# Designing an antibody Fv against the transcriptional regulator Xre

Target, Xre from Sphingomonadales: MERKSVVTRVPKVEVPVVDVAAIRASTGLSQSAFARSIGVPKGTLLNWEHGRRRPTGPAQVLLAMIAKKPSLVSELLR

Starting Fv, numbered sequentially along each chain: VH: QVQLQQSDAELVKPGASVKISCKASGYTFTDYYIHWVKQKPEQGLEWIGYIFPEDGFTKYNEKFKGKATLTADKSSSTAYMQLNSLTSEDSAVYFCKMSPHEYWGQGTTLTVSS VL: DIVMTQSQKFMSTSLGNRVSVTCKASQNILKLVAWFQQKPGQSPKTLIYSASTRHSGVPDRFTGSGSGTDFTLTINNVQSEDLAEYFCQQFYNYPNTFGGGTKLEIK

Every structure here, and every gain, loss or tie in binding, is a computational estimate rather than a measurement.

## The heavy-chain loops and the light-chain edge

Trial 1. Heavy Y32, in CDR-H1, rests against target S30. Heavy D55, in CDR-H2, touches target L46, hydrogen-bonds to H50 and forms a salt bridge with R52. Would the heavy Y32V and D55G variant be expected to bind less well than its parent, the starting design?

Prediction: Yes, far less well. No reliable complex emerges. Removing both a ring and a charge pair probably costs too much, though their shares cannot be separated.

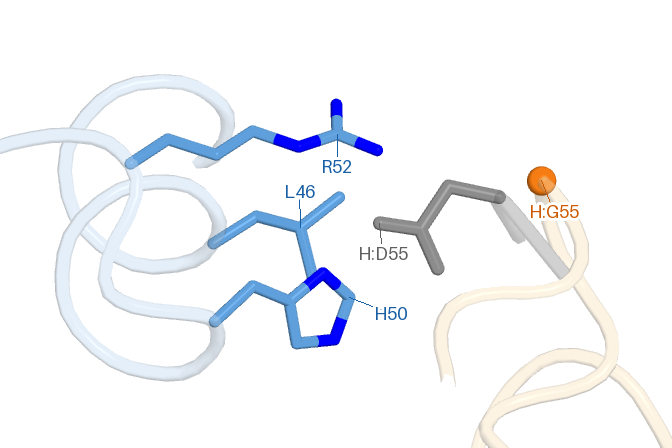
Heavy D55G beside target L46, H50 and R52, with the old side chain gray, the new one orange and target residues blue. In every panel, a dashed line is a polar contact in that particular model; some don't hold up in repeat predictions, and the text doesn't count them.

Trial 2. Light Y49, a framework residue, lies against target G28, and light Y92, in CDR-L3, against target V18. True or false: light Y49H with Y92F weakens predicted binding.

Prediction: True, it becomes much weaker. Light F92 still meets target V18, but light H49 only grazes target S26, and heavy D31 loses part of its hold on target S32. The smaller histidine may cover the exposed glycine backbone poorly.

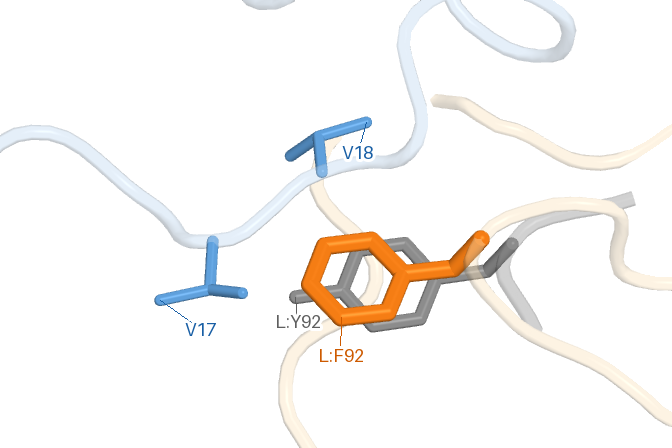
Light Y92F beside target V17 and V18.

Trial 3. Neither light K31, in CDR-L1, nor light N96, in CDR-L3, touches the target steadily. Is the light K31R and N96H variant a stronger modelled binder than the parent?

Prediction: Yes, stronger, and it becomes the parent. Light R31 only brushes target K68, light H96 makes no lasting contact, and light L30 leaves target A67. These contacts do not explain the gain.

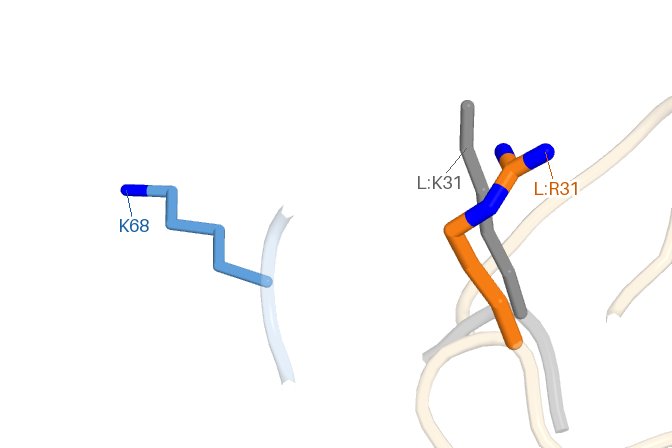
Light K31R beside target K68.

Trial 4. Light Y49 still covers target G28, and light Y92 meets target V18. Pick the right word for the predicted binding of light Y49H with Y92E: stronger or weaker?

Prediction: Weaker, by a wide margin, with no dependable pose. A carboxylate is probably a poor neighbour for valine, but light Y49H has already appeared in a large loss and could be responsible.

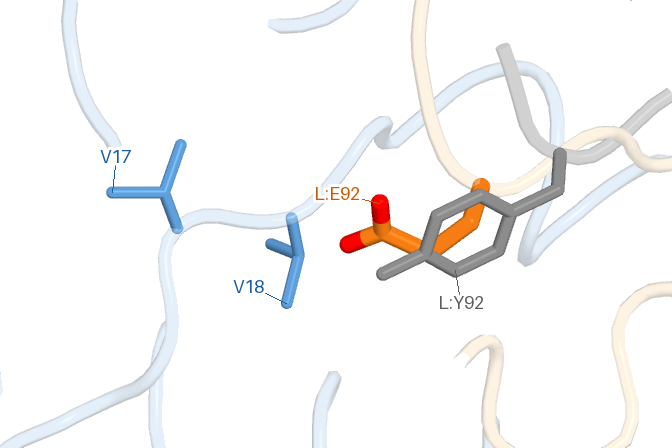
Light Y92E beside target V17 and V18.

## Around target S26 to S32

Trial 5. Heavy T30, in CDR-H1, just reaches target K42. Light S50, in CDR-L2, sits against target S26 and hydrogen-bonds to its backbone. Would heavy T30I with light S50R be expected to bind less well than the parent?

Prediction: Yes, much less well. Heavy I30 has no steady contact. Light R50 keeps the backbone bond and reaches target P70, but heavy D31 loses target S30 and its backbone bond to Q31. Either larger side chain might shift the fit.

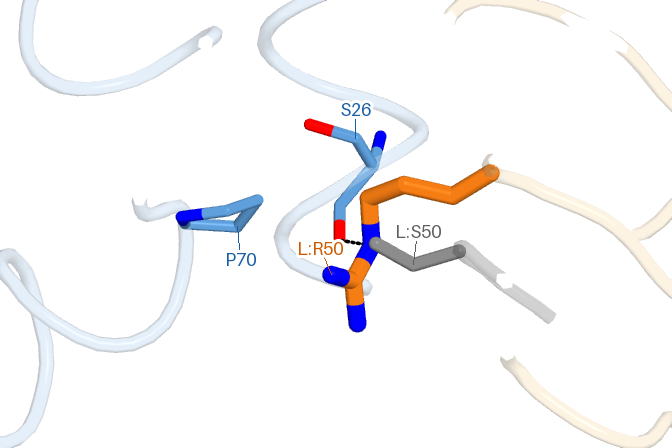
Light S50R beside target S26 and P70.

Trial 6. Heavy Y32 leans on target S30, and light Y92 on target V18. True or false: heavy Y32F with light Y92F, removing both hydroxyls, weakens predicted binding.

Prediction: True, greatly. Light F92 keeps target V18 and gains a backbone bond to D19, while light R31 settles against target K68. However, heavy F32 slips off the target, and heavy D31 again loses target S30 and its Q31 backbone bond. The damage seems to centre on CDR-H1.

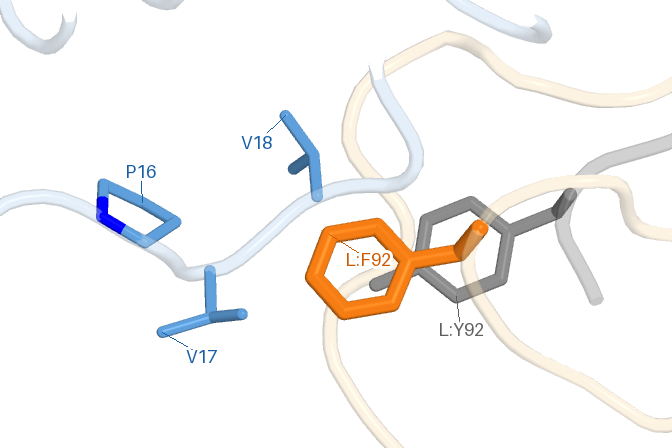
Light Y92F beside target P16, V17 and V18.

Trial 7. Heavy D31 hydrogen-bonds to target S30 and S32 and the Q31 backbone, and pairs with the charge of K42. Light R31 skims target K68. Is heavy D31E with light R31G a stronger modelled binder than the parent?

Prediction: No, far weaker. Heavy E31 only grazes its former partners, and light G31 hardly reaches target A67. Heavy Y33, heavy D55 and light Y49 also lose contacts. Glutamate keeps the charge but is probably too long for this helix tip, although the glycine may contribute too.

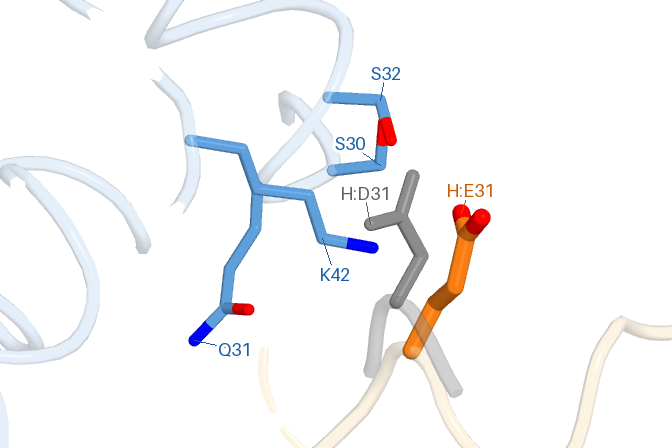
Heavy D31E beside target S30, Q31, S32 and K42.

## The aromatic side chains and CDR-H3

Trial 8. Heavy Y33, in CDR-H1, touches target A21 and H50 and hydrogen-bonds to E49 and H50. Heavy F52, in CDR-H2, nestles among target Q31, L46 and H50. Pick the word for the predicted binding of heavy Y33D with F52E: stronger or weaker?

Prediction: Much weaker, and the complex cannot be placed with confidence. The new acids may be hard to bury and may be repelled by target E49.

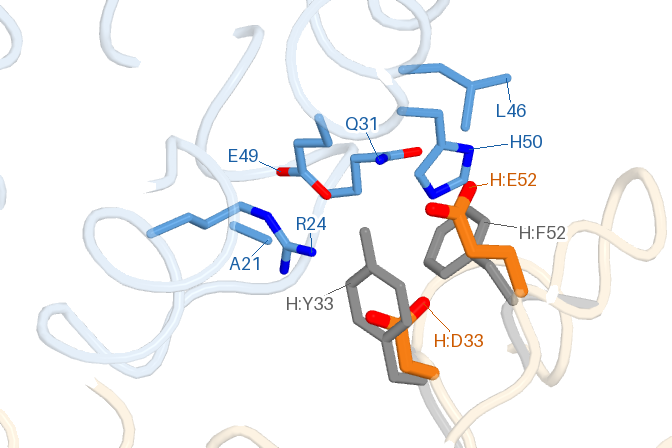
Heavy Y33D and F52E overlaid on the parent's pose, with target A21, R24, Q31, L46, E49 and H50.

Trial 9. Heavy H101, in CDR-H3, lies against target G28 and hydrogen-bonds to its backbone. Light Y92 touches target V18. Would heavy H101M with light Y92F be expected to bind less well than the parent?

Prediction: No, it would bind better, and both substitutions carry forward. Heavy M101 only brushes target G28 and light F92 has no steady contact, so the contacts leave the gain unexplained. Since light Y92F is tolerated here, its partners become the likelier culprits in trials 2 and 6.

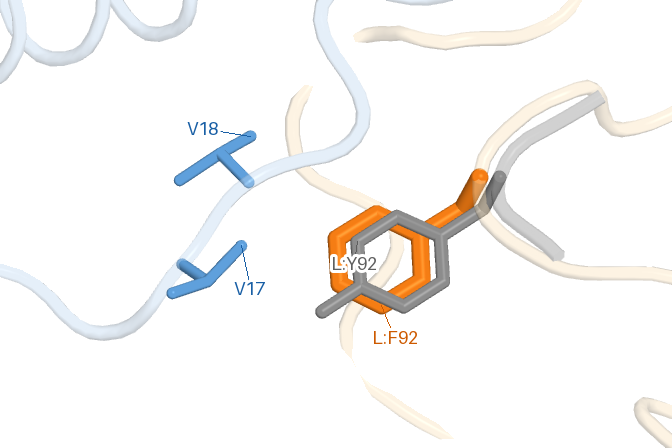
Light Y92F beside target V17 and V18.

Trial 10. Heavy Y32 rests on target S30, and heavy F52 on target Q31, L46 and H50. True or false: heavy Y32F with F52Y weakens predicted binding.

Prediction: True, it becomes far weaker. Both rings keep their partners, and heavy Y52 and Y33 gain hydrogen bonds to target Q31. Yet heavy D31 loses its backbone bond to that residue, and heavy D55 leaves target L46. That backbone bond vanishes in both heavy Y32F variants, hinting that the tyrosine helps position CDR-H1.

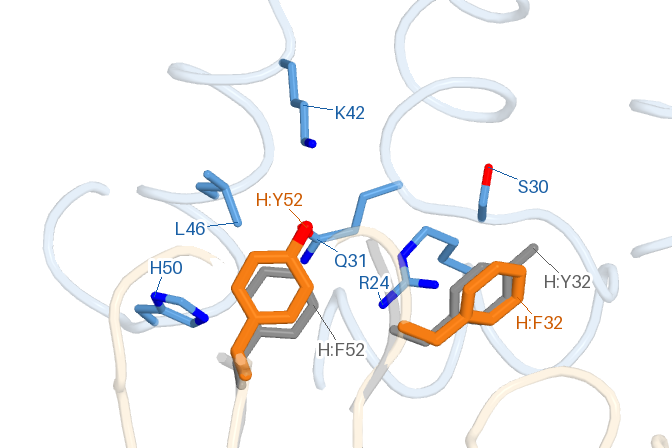
Heavy F52Y and Y32F beside target R24, S30, Q31, K42, L46 and H50.

Trial 11. Heavy Y33 touches target A21 and hydrogen-bonds to E49 and H50, while light Y49 covers target S26 and G28. Is heavy Y33F with light Y49F a stronger modelled binder than the parent?

Prediction: No, much weaker. Light F49 keeps its contacts, and light L32 settles on target A22. Heavy F33 lies against target A21 and E49 but cannot make the hydrogen bonds, which points to its missing hydroxyl as the likelier cause.

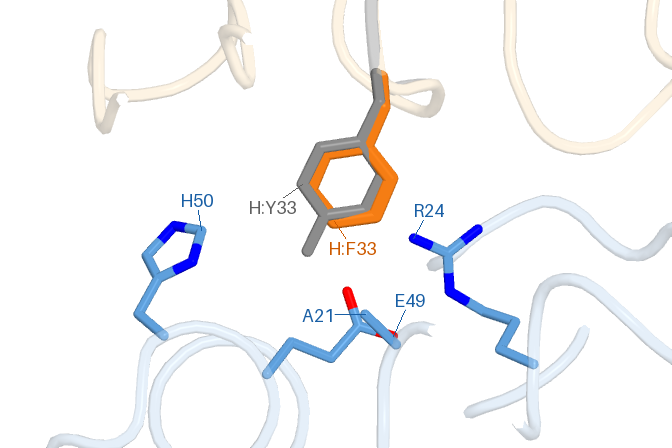
Heavy Y33F beside target A21, R24, E49 and H50.

Trial 12. Heavy F57, in CDR-H2, presses against target H50, and heavy M101 skims target G28. Pick the word for the predicted binding of heavy F57T with M101W: stronger or weaker?

Prediction: Far weaker, with no trustworthy pose. Threonine may leave target H50 uncovered, or tryptophan may crowd the G28 turn.

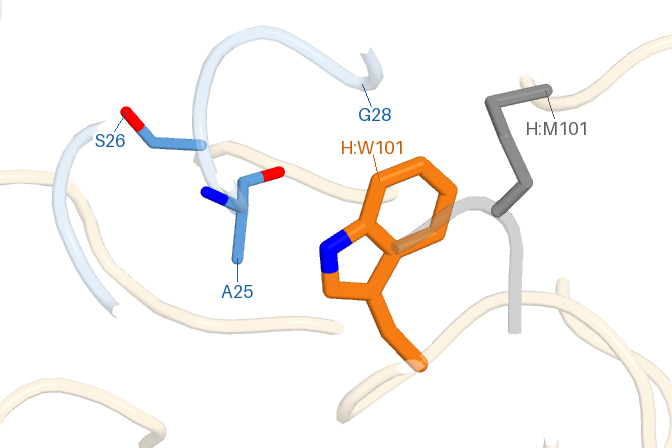
Heavy M101W overlaid on the parent's pose, with target A25, S26 and G28.

Trial 13. Heavy P100, in CDR-H3, fits against target A25, G28 and L29. Light Y94, in CDR-L3, touches and hydrogen-bonds to target D19. Would heavy P100V with light Y94W be expected to bind less well than the parent?

Prediction: Yes, less well. Heavy V100 keeps the same partners, while light W94 scarcely reaches target D19. The loop may miss proline's rigidity, or the larger ring may fit awkwardly.

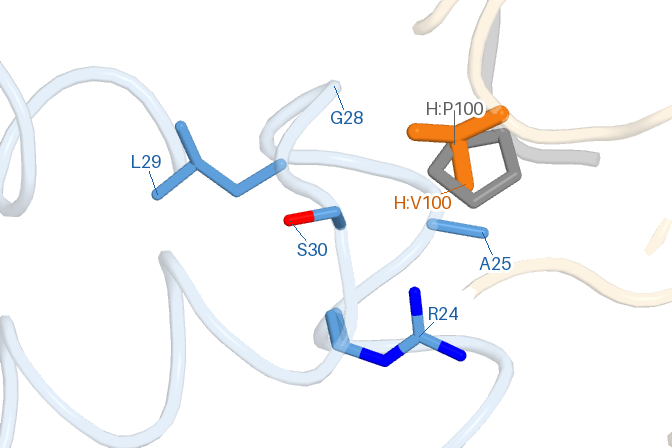
Heavy P100V beside target R24, A25, G28, L29 and S30.

## Around target A22, Q31 and D19

Trial 14. Heavy F52 sits among target Q31, L46 and H50. Light L32, in CDR-L1, makes only glancing contact with target A22 and S26. True or false: heavy F52N with light L32M weakens predicted binding.

Prediction: False, it becomes stronger, and this variant is the new parent. Heavy N52 hydrogen-bonds to target Q31 and H50, and heavy E54 now touches target K42. Light M32 reaches a nonpolar patch of target V18, A22, I23 and A67. A compact amide plausibly suits the polar site and a long, flexible side chain the greasy one, but neither is tested alone.

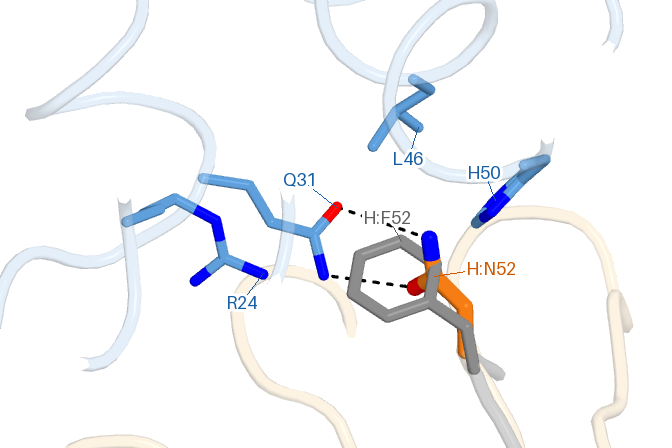
Heavy F52N beside target R24, Q31, L46 and H50.

Trial 15. Heavy D31 grips target S30 to S32 and K42. Heavy Y33 now touches target A21 and Q31 and hydrogen-bonds to E49. Is heavy D31Q with Y33K a stronger modelled binder than the parent?

Prediction: No, far weaker, and no convincing complex forms. Glutamine cannot make the salt bridge, and lysine, though opposite in charge to target E49, probably cannot replace the ring's packing.

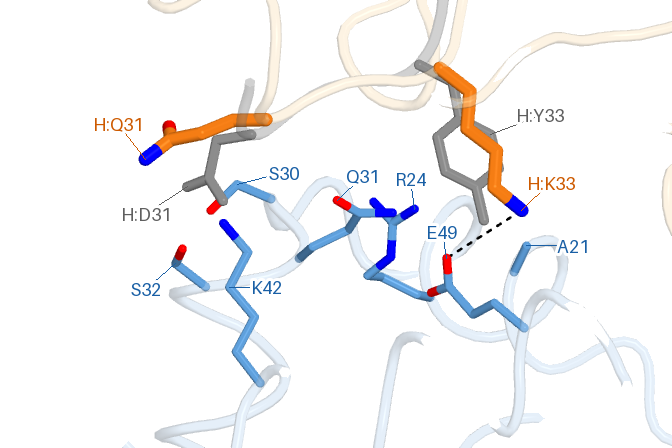
Heavy D31Q and Y33K beside target A21, R24, S30, Q31, S32, K42 and E49.

Trial 16. Heavy M101 brushes target G28, and light Y94 hydrogen-bonds to target D19. Pick the word for the predicted binding of heavy M101I with light Y94A: stronger or weaker?

Prediction: Neither; it is about equal, so the parent stays. Heavy I101 also brushes target G28, while light A94 loses target D19. That bond appears dispensable, unless isoleucine compensates, so its loss alone is unlikely to explain trial 13.

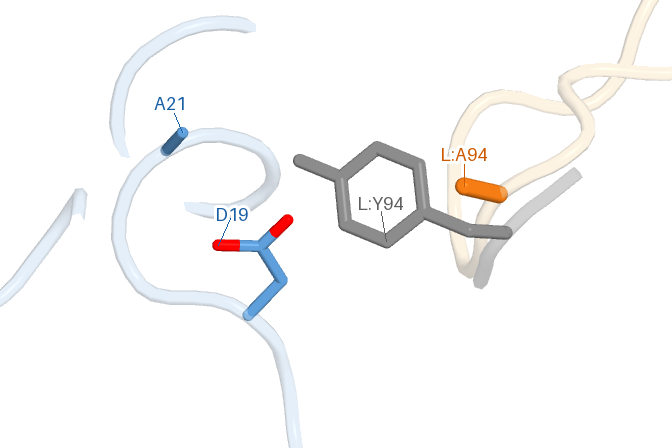
Light Y94A beside target D19 and A21.

## What this target wants

The best design comes from trial 14 and carries heavy F52N and H101M with light K31R, L32M, Y92F and N96H. It has a confidently modelled interface and is predicted to bind far better than the start.

Final sequence: VH: QVQLQQSDAELVKPGASVKISCKASGYTFTDYYIHWVKQKPEQGLEWIGYINPEDGFTKYNEKFKGKATLTADKSSSTAYMQLNSLTSEDSAVYFCKMSPMEYWGQGTTLTVSS VL: DIVMTQSQKFMSTSLGNRVSVTCKASQNILRMVAWFQQKPGQSPKTLIYSASTRHSGVPDRFTGSGSGTDFTLTINNVQSEDLAEYFCQQFFNYPHTFGGGTKLEIK

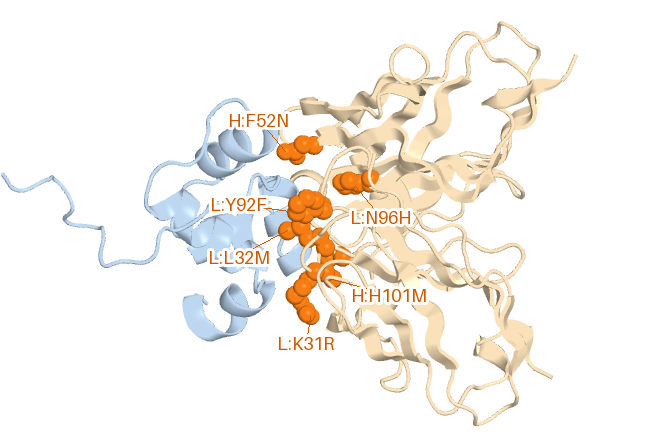
The final complex, with the target pale blue, the binder pale orange and side chains that differ from the start as orange spheres.

Substitutions always come in pairs here, so each preference is an inference. The predictions favor a CDR-H1 anchor: a short acid at heavy 31 for target S30 to S32 and K42, tyrosine at heavy 32 against target S30, and tyrosine at heavy 33 bonding to target E49. Around target H50, they favor a small neutral amide at heavy 52, aspartate at heavy 55 to pair with target R52, and a ring at heavy 57.

Near target S26 and G28, they favor proline at heavy 100, a medium nonpolar residue at heavy 101, tyrosine at light 49 and serine at light 50. Methionine at light 32 suits the patch around target A22 and I23, and phenylalanine at light 92 can cover target V18. Light R31 and H96 are retained without a clear contact role, and light 94 tolerates alanine.

The predictions argue against lengthening heavy D31, removing the CDR-H1 hydroxyls, putting charges in place of interface rings, and adding bulk at heavy 101 or light 50. New contacts elsewhere do not rescue any variant that loosens heavy D31's modelled hold on the target.